# Editing a nanobody against a LuxR-type domain

The target is an HTH luxR-type domain-containing protein from Bacillales.

Target sequence: MPFLYKLTELGNITFDQLPSRILTRREWEVLQLLADGHNNKSISVRLFVSESTVKNHLSSIMRKLKVNDRTAAVIKALRNNWVS

Starting nanobody, numbered sequentially along the chain: QVQLVESGGGLVRTGGSLRLSCAASGSLASILRAKWYRQAPGLQREWIATINLLGRVTYASSVEGRFTGSRENEETVYLYLNNLEPEDTAVYYCEVLSPETLETYWGQGTQVTVSS

All structures here are computed rather than measured, so read every effect on binding as a prediction.

## 1. L32S + L102V

Q: What happens with smaller side chains in the binder's CDR1 and CDR3?

A: L32S + L102V is a predicted loss, so the baseline stays. Both leucines pack against the target's Trp28 and Trp82. Val102 keeps those partners, but Ser32 only grazes Trp82. The pose shifts, and a new hydrogen bond from binder Lys35 to target Asn81 apparently cannot compensate.

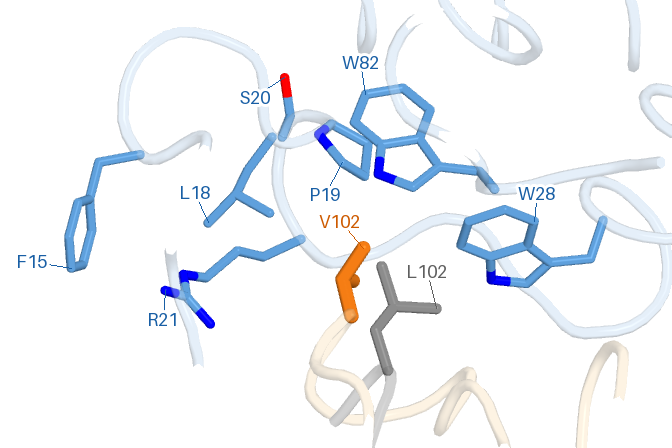
L102V near target Trp28 and Trp82, with the old side chain gray, the new one orange and target residues blue. Only one of the repeated predictions is pictured each time, with dashes for its possible hydrogen bonds; the text follows the consensus of the predictions, so the two can differ.

## 2. L53W + L54Y

Q: How do aromatic rings fare in CDR2?

A: L53W + L54Y is expected to hurt badly and is dropped. In the baseline, Leu53 lies against target Trp28 and Glu29, and Leu54 against target Glu29, Gln32 and Leu33. The variant has no reliable pose. The rings may be too bulky together for this helical surface, though neither can be singled out.

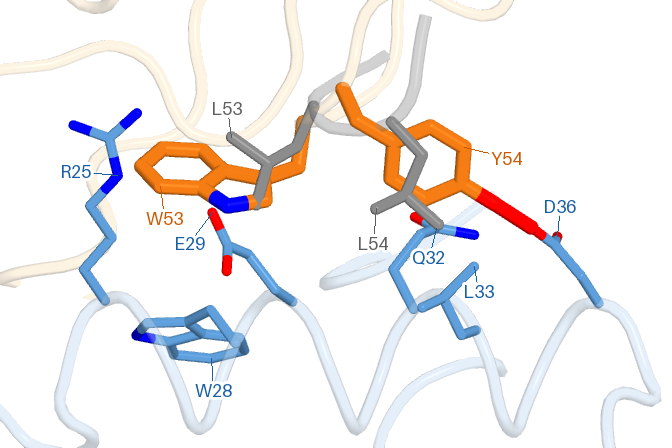
L53W + L54Y beside target Trp28, Glu29, Gln32 and Leu33.

## 3. L53F

Q: What about phenylalanine at binder position 53?

A: L53F leaves predicted binding about level, and the baseline keeps leucine. Phe53 retains target Trp28 and Glu29 and reaches Arg25 as the pose shifts. A ring seems to fit here without offering an advantage.

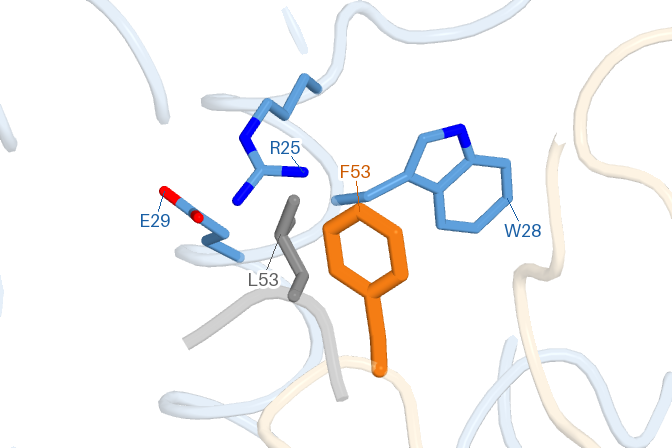
L53F with target Arg25, Trp28 and Glu29.

## 4. L32R + P99T

Q: What do more polar residues do in CDR1 and CDR3?

A: L32R + P99T is predicted to destabilize the complex severely and is discarded. Binder Pro99 normally rests on target Trp28, a partner it shares with Leu32. No dependable pose emerges after the edits. Adding a charge by the tryptophans or losing proline's rigidity could each be responsible.

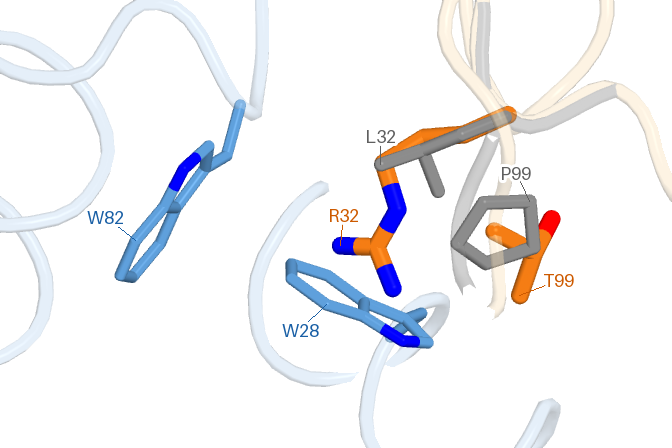
L32R + P99T near target Trp28 and Trp82, with the variant laid onto the earlier design's pose.

## 5. L102I

Q: Does branching matter at position 102 in CDR3?

A: L102I brings a predicted loss, so leucine stays. Ile102 holds on to target Trp82 but loses Trp28, and the pose moves. Since the two side chains are isomers, shape probably matters here beyond hydrophobicity.

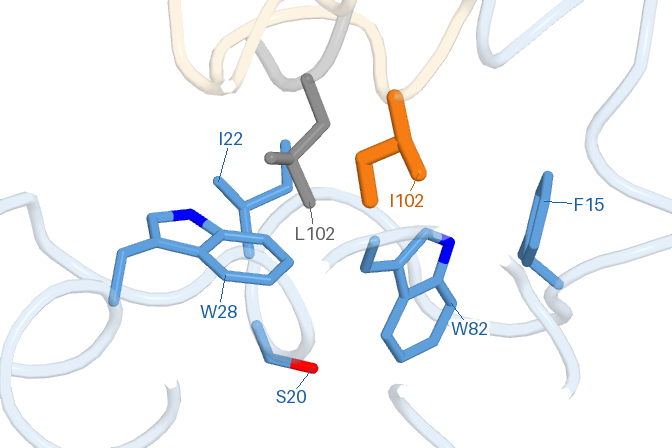
L102I with target Trp28 and Trp82.

## 6. L53M

Q: How does a flexible side chain do at binder position 53?

A: L53M makes little predicted difference and is not adopted. Met53 adds target Gln32 to the existing packing on Trp28 and Glu29, while binder Pro99 loses touch with Trp28. These changes may cancel out.

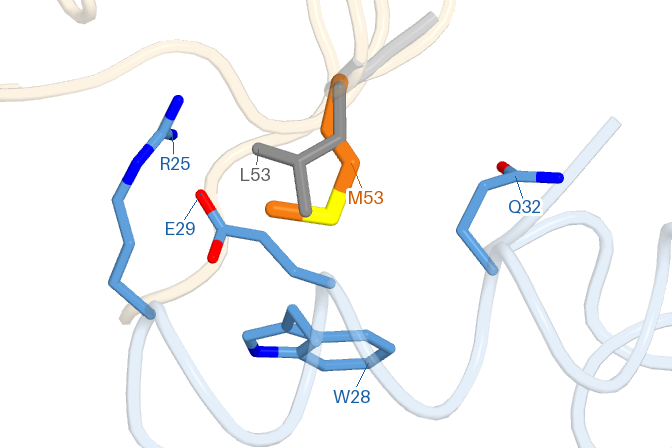
L53M among target Trp28, Glu29 and Gln32.

## 7. L32S

Q: What does serine at binder position 32 do alone?

A: L32S is expected to hurt, leaving the baseline unchanged. Where leucine covers target Trp28 and Trp82, serine just brushes Trp82. It is probably too small and polar for those broad rings, and this edit could account for the loss in step 1.

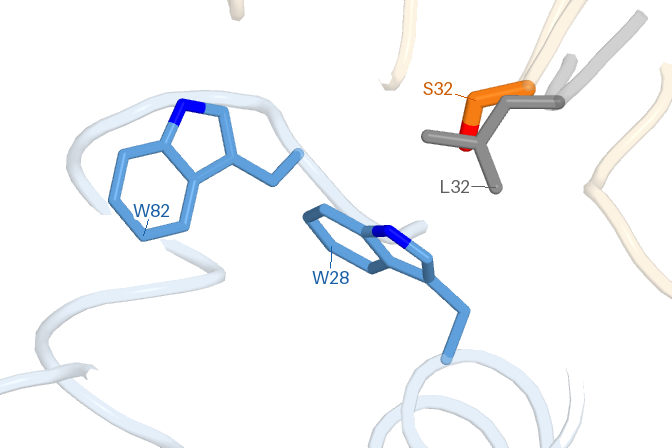
L32S beside target Trp28 and Trp82.

## 8. L28D + R33L

Q: What comes of adding an acid and removing an arginine in CDR1?

A: L28D + R33L is a predicted gain and becomes the baseline. Binder Arg33 gives up a hydrogen bond to the backbone of target Asn81, and its replacement packs against Trp82, Val83 and Ser84 at the target's C-terminus. Binder position 28 has no stable contact before or after. The new hydrophobic packing is a plausible cause, but neither edit is tested alone.

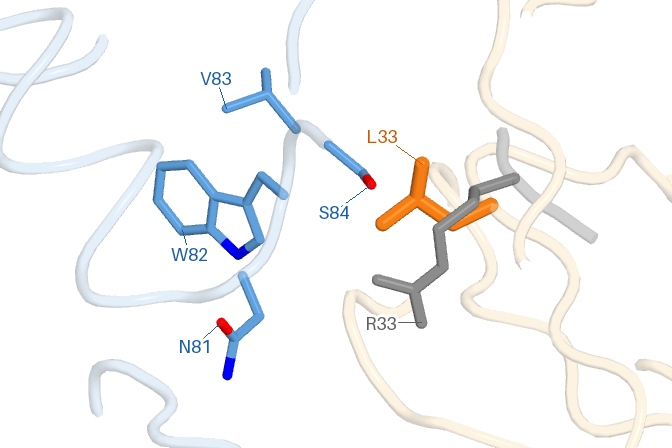
R33L with target Asn81, Trp82, Val83 and Ser84.

## 9. L53I

Q: Does branching matter at position 53 in CDR2?

A: L53I is predicted to stabilize the complex and is carried forward. In the current baseline, Leu53 meets target Arg25, Trp28 and Glu29; isoleucine keeps these and adds Gln32. Methionine also reaches Gln32 without a benefit, so isoleucine's more constrained shape may be what suits this helix.

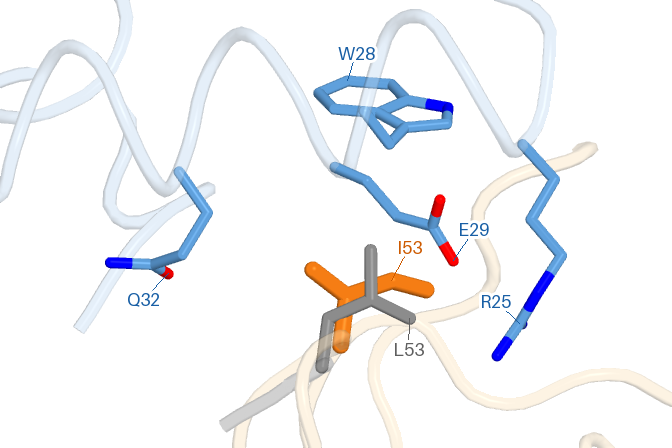
L53I against target Arg25, Trp28, Glu29 and Gln32.

## 10. L32S + L102M

Q: What if binder Ser32 is paired with methionine in CDR3?

A: L32S + L102M produces a large predicted loss and is dropped. Ser32 only skims target Trp28 and Trp82, while Met102 keeps both but loses leucine's contact with Ile22. The pose shifts: binder Leu97 gains Trp28, but binder Leu33 leaves Trp82 and Val83, and binder Asn52 loses its hydrogen bond to the target's Ser84 backbone. Serine probably contributes, given step 7, while methionine's share is unknown.

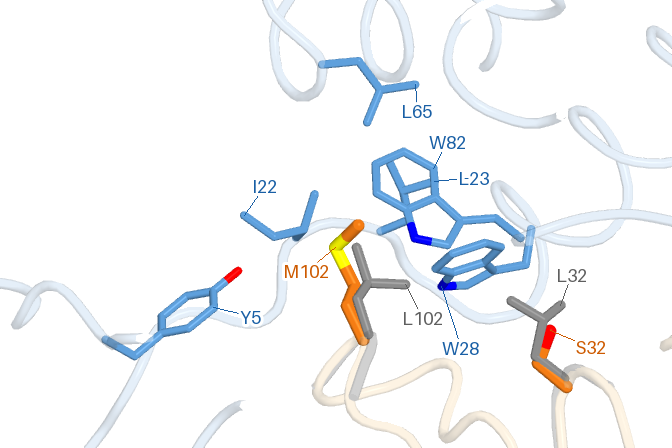
L32S + L102M near target Ile22, Trp28 and Trp82, with the old binder laid onto the new pose.

## 11. P99Y

Q: How does tyrosine compare with the proline in CDR3?

A: P99Y is expected to help and joins the baseline. Proline touches only target Trp28, whereas Tyr99 packs on Arg25 too. The backbone of binder Ile53 also gains a hydrogen bond to Arg25. Aromatic rings pair well with both tryptophan and arginine, which may explain the gain.

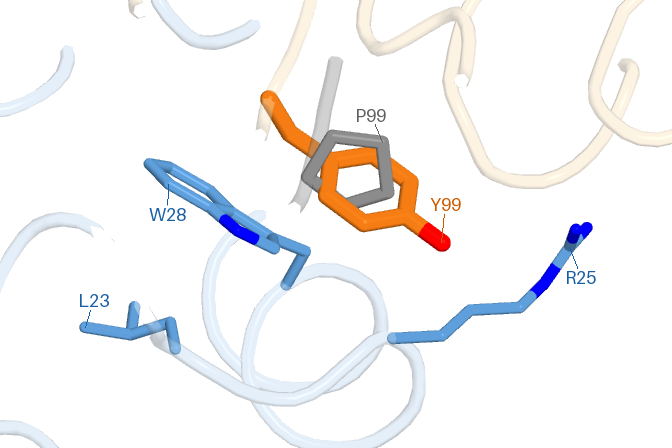
P99Y with target Arg25 and Trp28.

## 12. V57T + T104S

Q: What is the effect of conservative edits in CDR2 and CDR3?

A: V57T + T104S is predicted to be roughly neutral and is not kept. Neither position has a persistent target contact, before or after. Binder Ile53 stops packing on target Arg25, with little apparent cost.

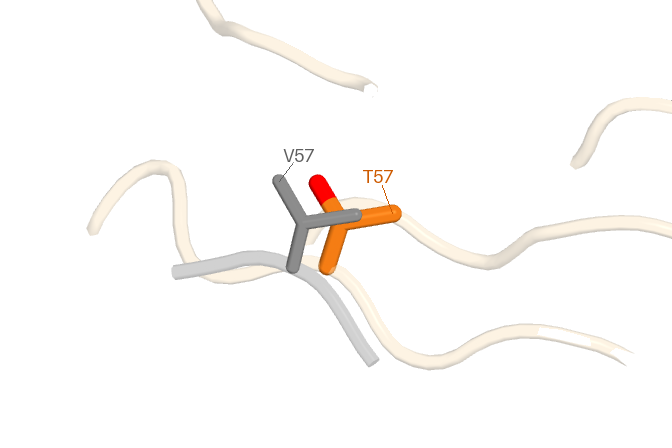
V57T, with no target residue close enough to be drawn.

## 13. Y99N

Q: What about a small amide at binder position 99?

A: Y99N is predicted to destabilize the complex sharply, so tyrosine stays. Asn99 hydrogen-bonds to target Trp28 in place of the ring's packing on Arg25 and Trp28. Binder Ile53 loses its backbone bond to Arg25, and binder Leu33 leaves Ser84.

The binder does gain an Asn52 hydrogen bond to target Ser84, a Glu100 salt bridge to Arg21 and Leu102 packing on Ile22. These apparently cannot replace the ring.

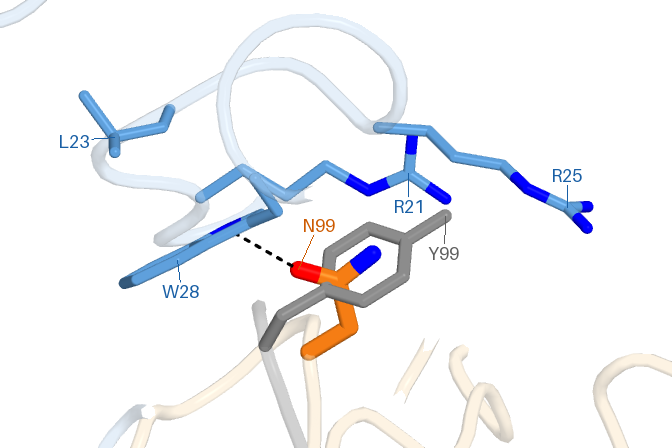
Y99N near target Arg21, Arg25 and Trp28.

## 14. D28E + L32P

Q: How does CDR1 respond to a longer acid and a proline?

A: With D28E + L32P, the predicted loss is large and the baseline stands. Binder Asp28 only brushes target Arg21, and Glu28 has no lasting contact. Pro32 abandons target Trp28 and Trp82. As the pose shifts, binder Leu33 leaves target Ser84, and hydrogen bonds from binder Asn52 to Gln32 and Ile53 to Arg25 disappear. Proline is the likelier cause, though it is not tested separately.

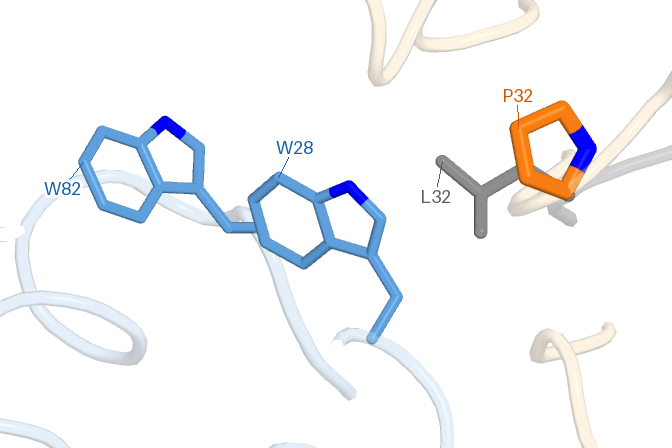
L32P beside target Trp28 and Trp82.

## 15. L102F

Q: How does an aromatic residue fare at binder position 102?

A: L102F is expected to hurt and is set aside. Leucine's packing on target Trp28 and Trp82 gives way to glancing contacts with Leu18, Ser20 and Trp82. Binder Leu33 also loses target Ser84. The ring seems unable to settle where leucine sits.

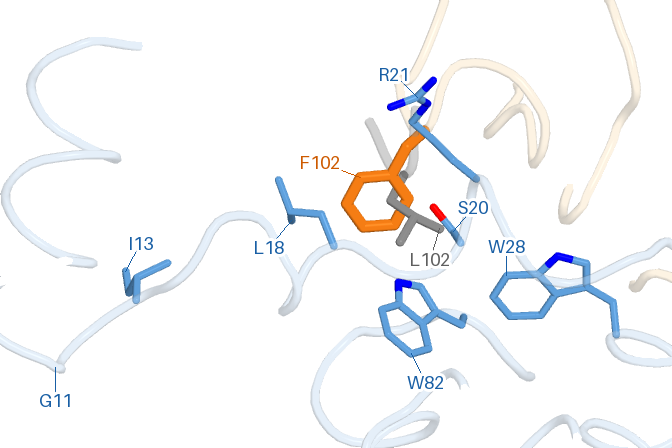
L102F near target Leu18, Ser20, Trp28 and Trp82.

## 16. Y99F + L102Y

Q: What if CDR3 carries phenylalanine at 99 and tyrosine at 102?

A: Y99F + L102Y is a large predicted loss and is not adopted. Tyr102 still packs on target Trp28 and Trp82, but Phe99 keeps only Trp28. Binder Ile53 loses both its packing and its backbone bond to target Arg25. Lost contact with that arginine may be the problem, but the edits' effects cannot be separated.

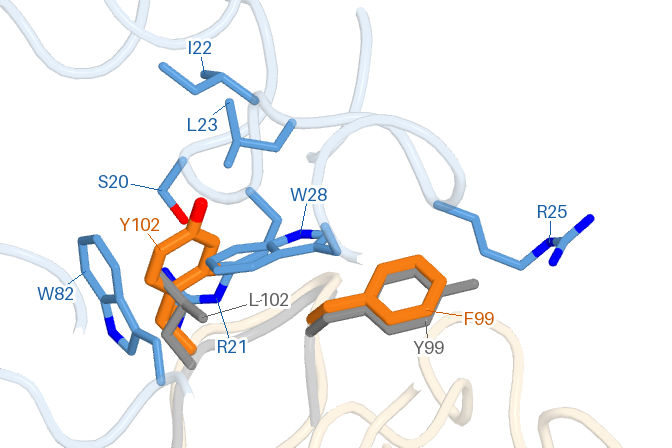
Y99F + L102Y with target Arg25, Trp28 and Trp82.

## What this target wants

The best design is the baseline from step 11, carrying L28D + R33L + L53I + P99Y. Its modeled interface is confident, and its predicted binding is far better than the start's.

Final sequence: QVQLVESGGGLVRTGGSLRLSCAASGSDASILLAKWYRQAPGLQREWIATINILGRVTYASSVEGRFTGSRENEETVYLYLNNLEPEDTAVYYCEVLSYETLETYWGQGTQVTVSS

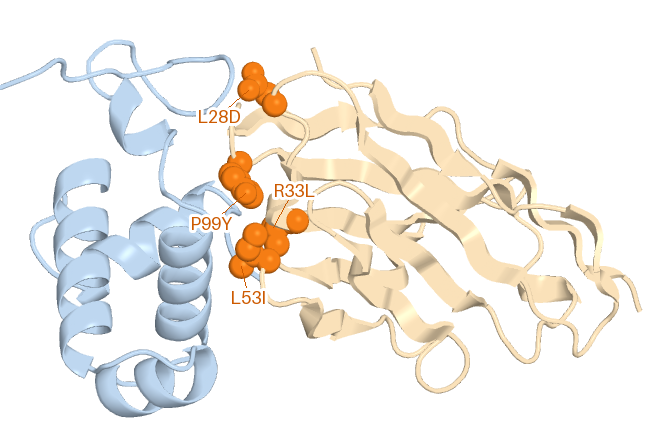
The final complex, with the target pale blue, the binder pale orange and side chains that differ from the start shown as orange spheres.

The predictions favor hydrophobic cover for the target's Trp28 and Trp82. Leucines at binder positions 32 and 102 meet both rings, and Leu97 adds to Trp82. Binder Leu33, introduced together with Asp28, extends this packing over the target's C-terminus.

Along the target's helix from Arg25 to Asp36, they favor isoleucine at binder position 53 and tyrosine at 99, both touching Arg25 and Trp28, with Leu54 alongside. Polar contacts complete the model, though no edit tests these binder residues: Asn52 hydrogen-bonds to target Gln32, Arg56 pairs with Asp36 and the Ser84 backbone, and framework Glu74 pairs with Arg25. Framework Arg71 sits near Arg25 too, a possible source of repulsion.

The predictions argue against serine at binder position 32, asparagine at 99, and isoleucine or phenylalanine at 102. Every other replacement at 32 or 102 also comes with a predicted loss, though only in paired edits, as does the combination of Trp53 and Tyr54. Overall, they favor closely fitting hydrophobic side chains over extra bulk or polar substitutes.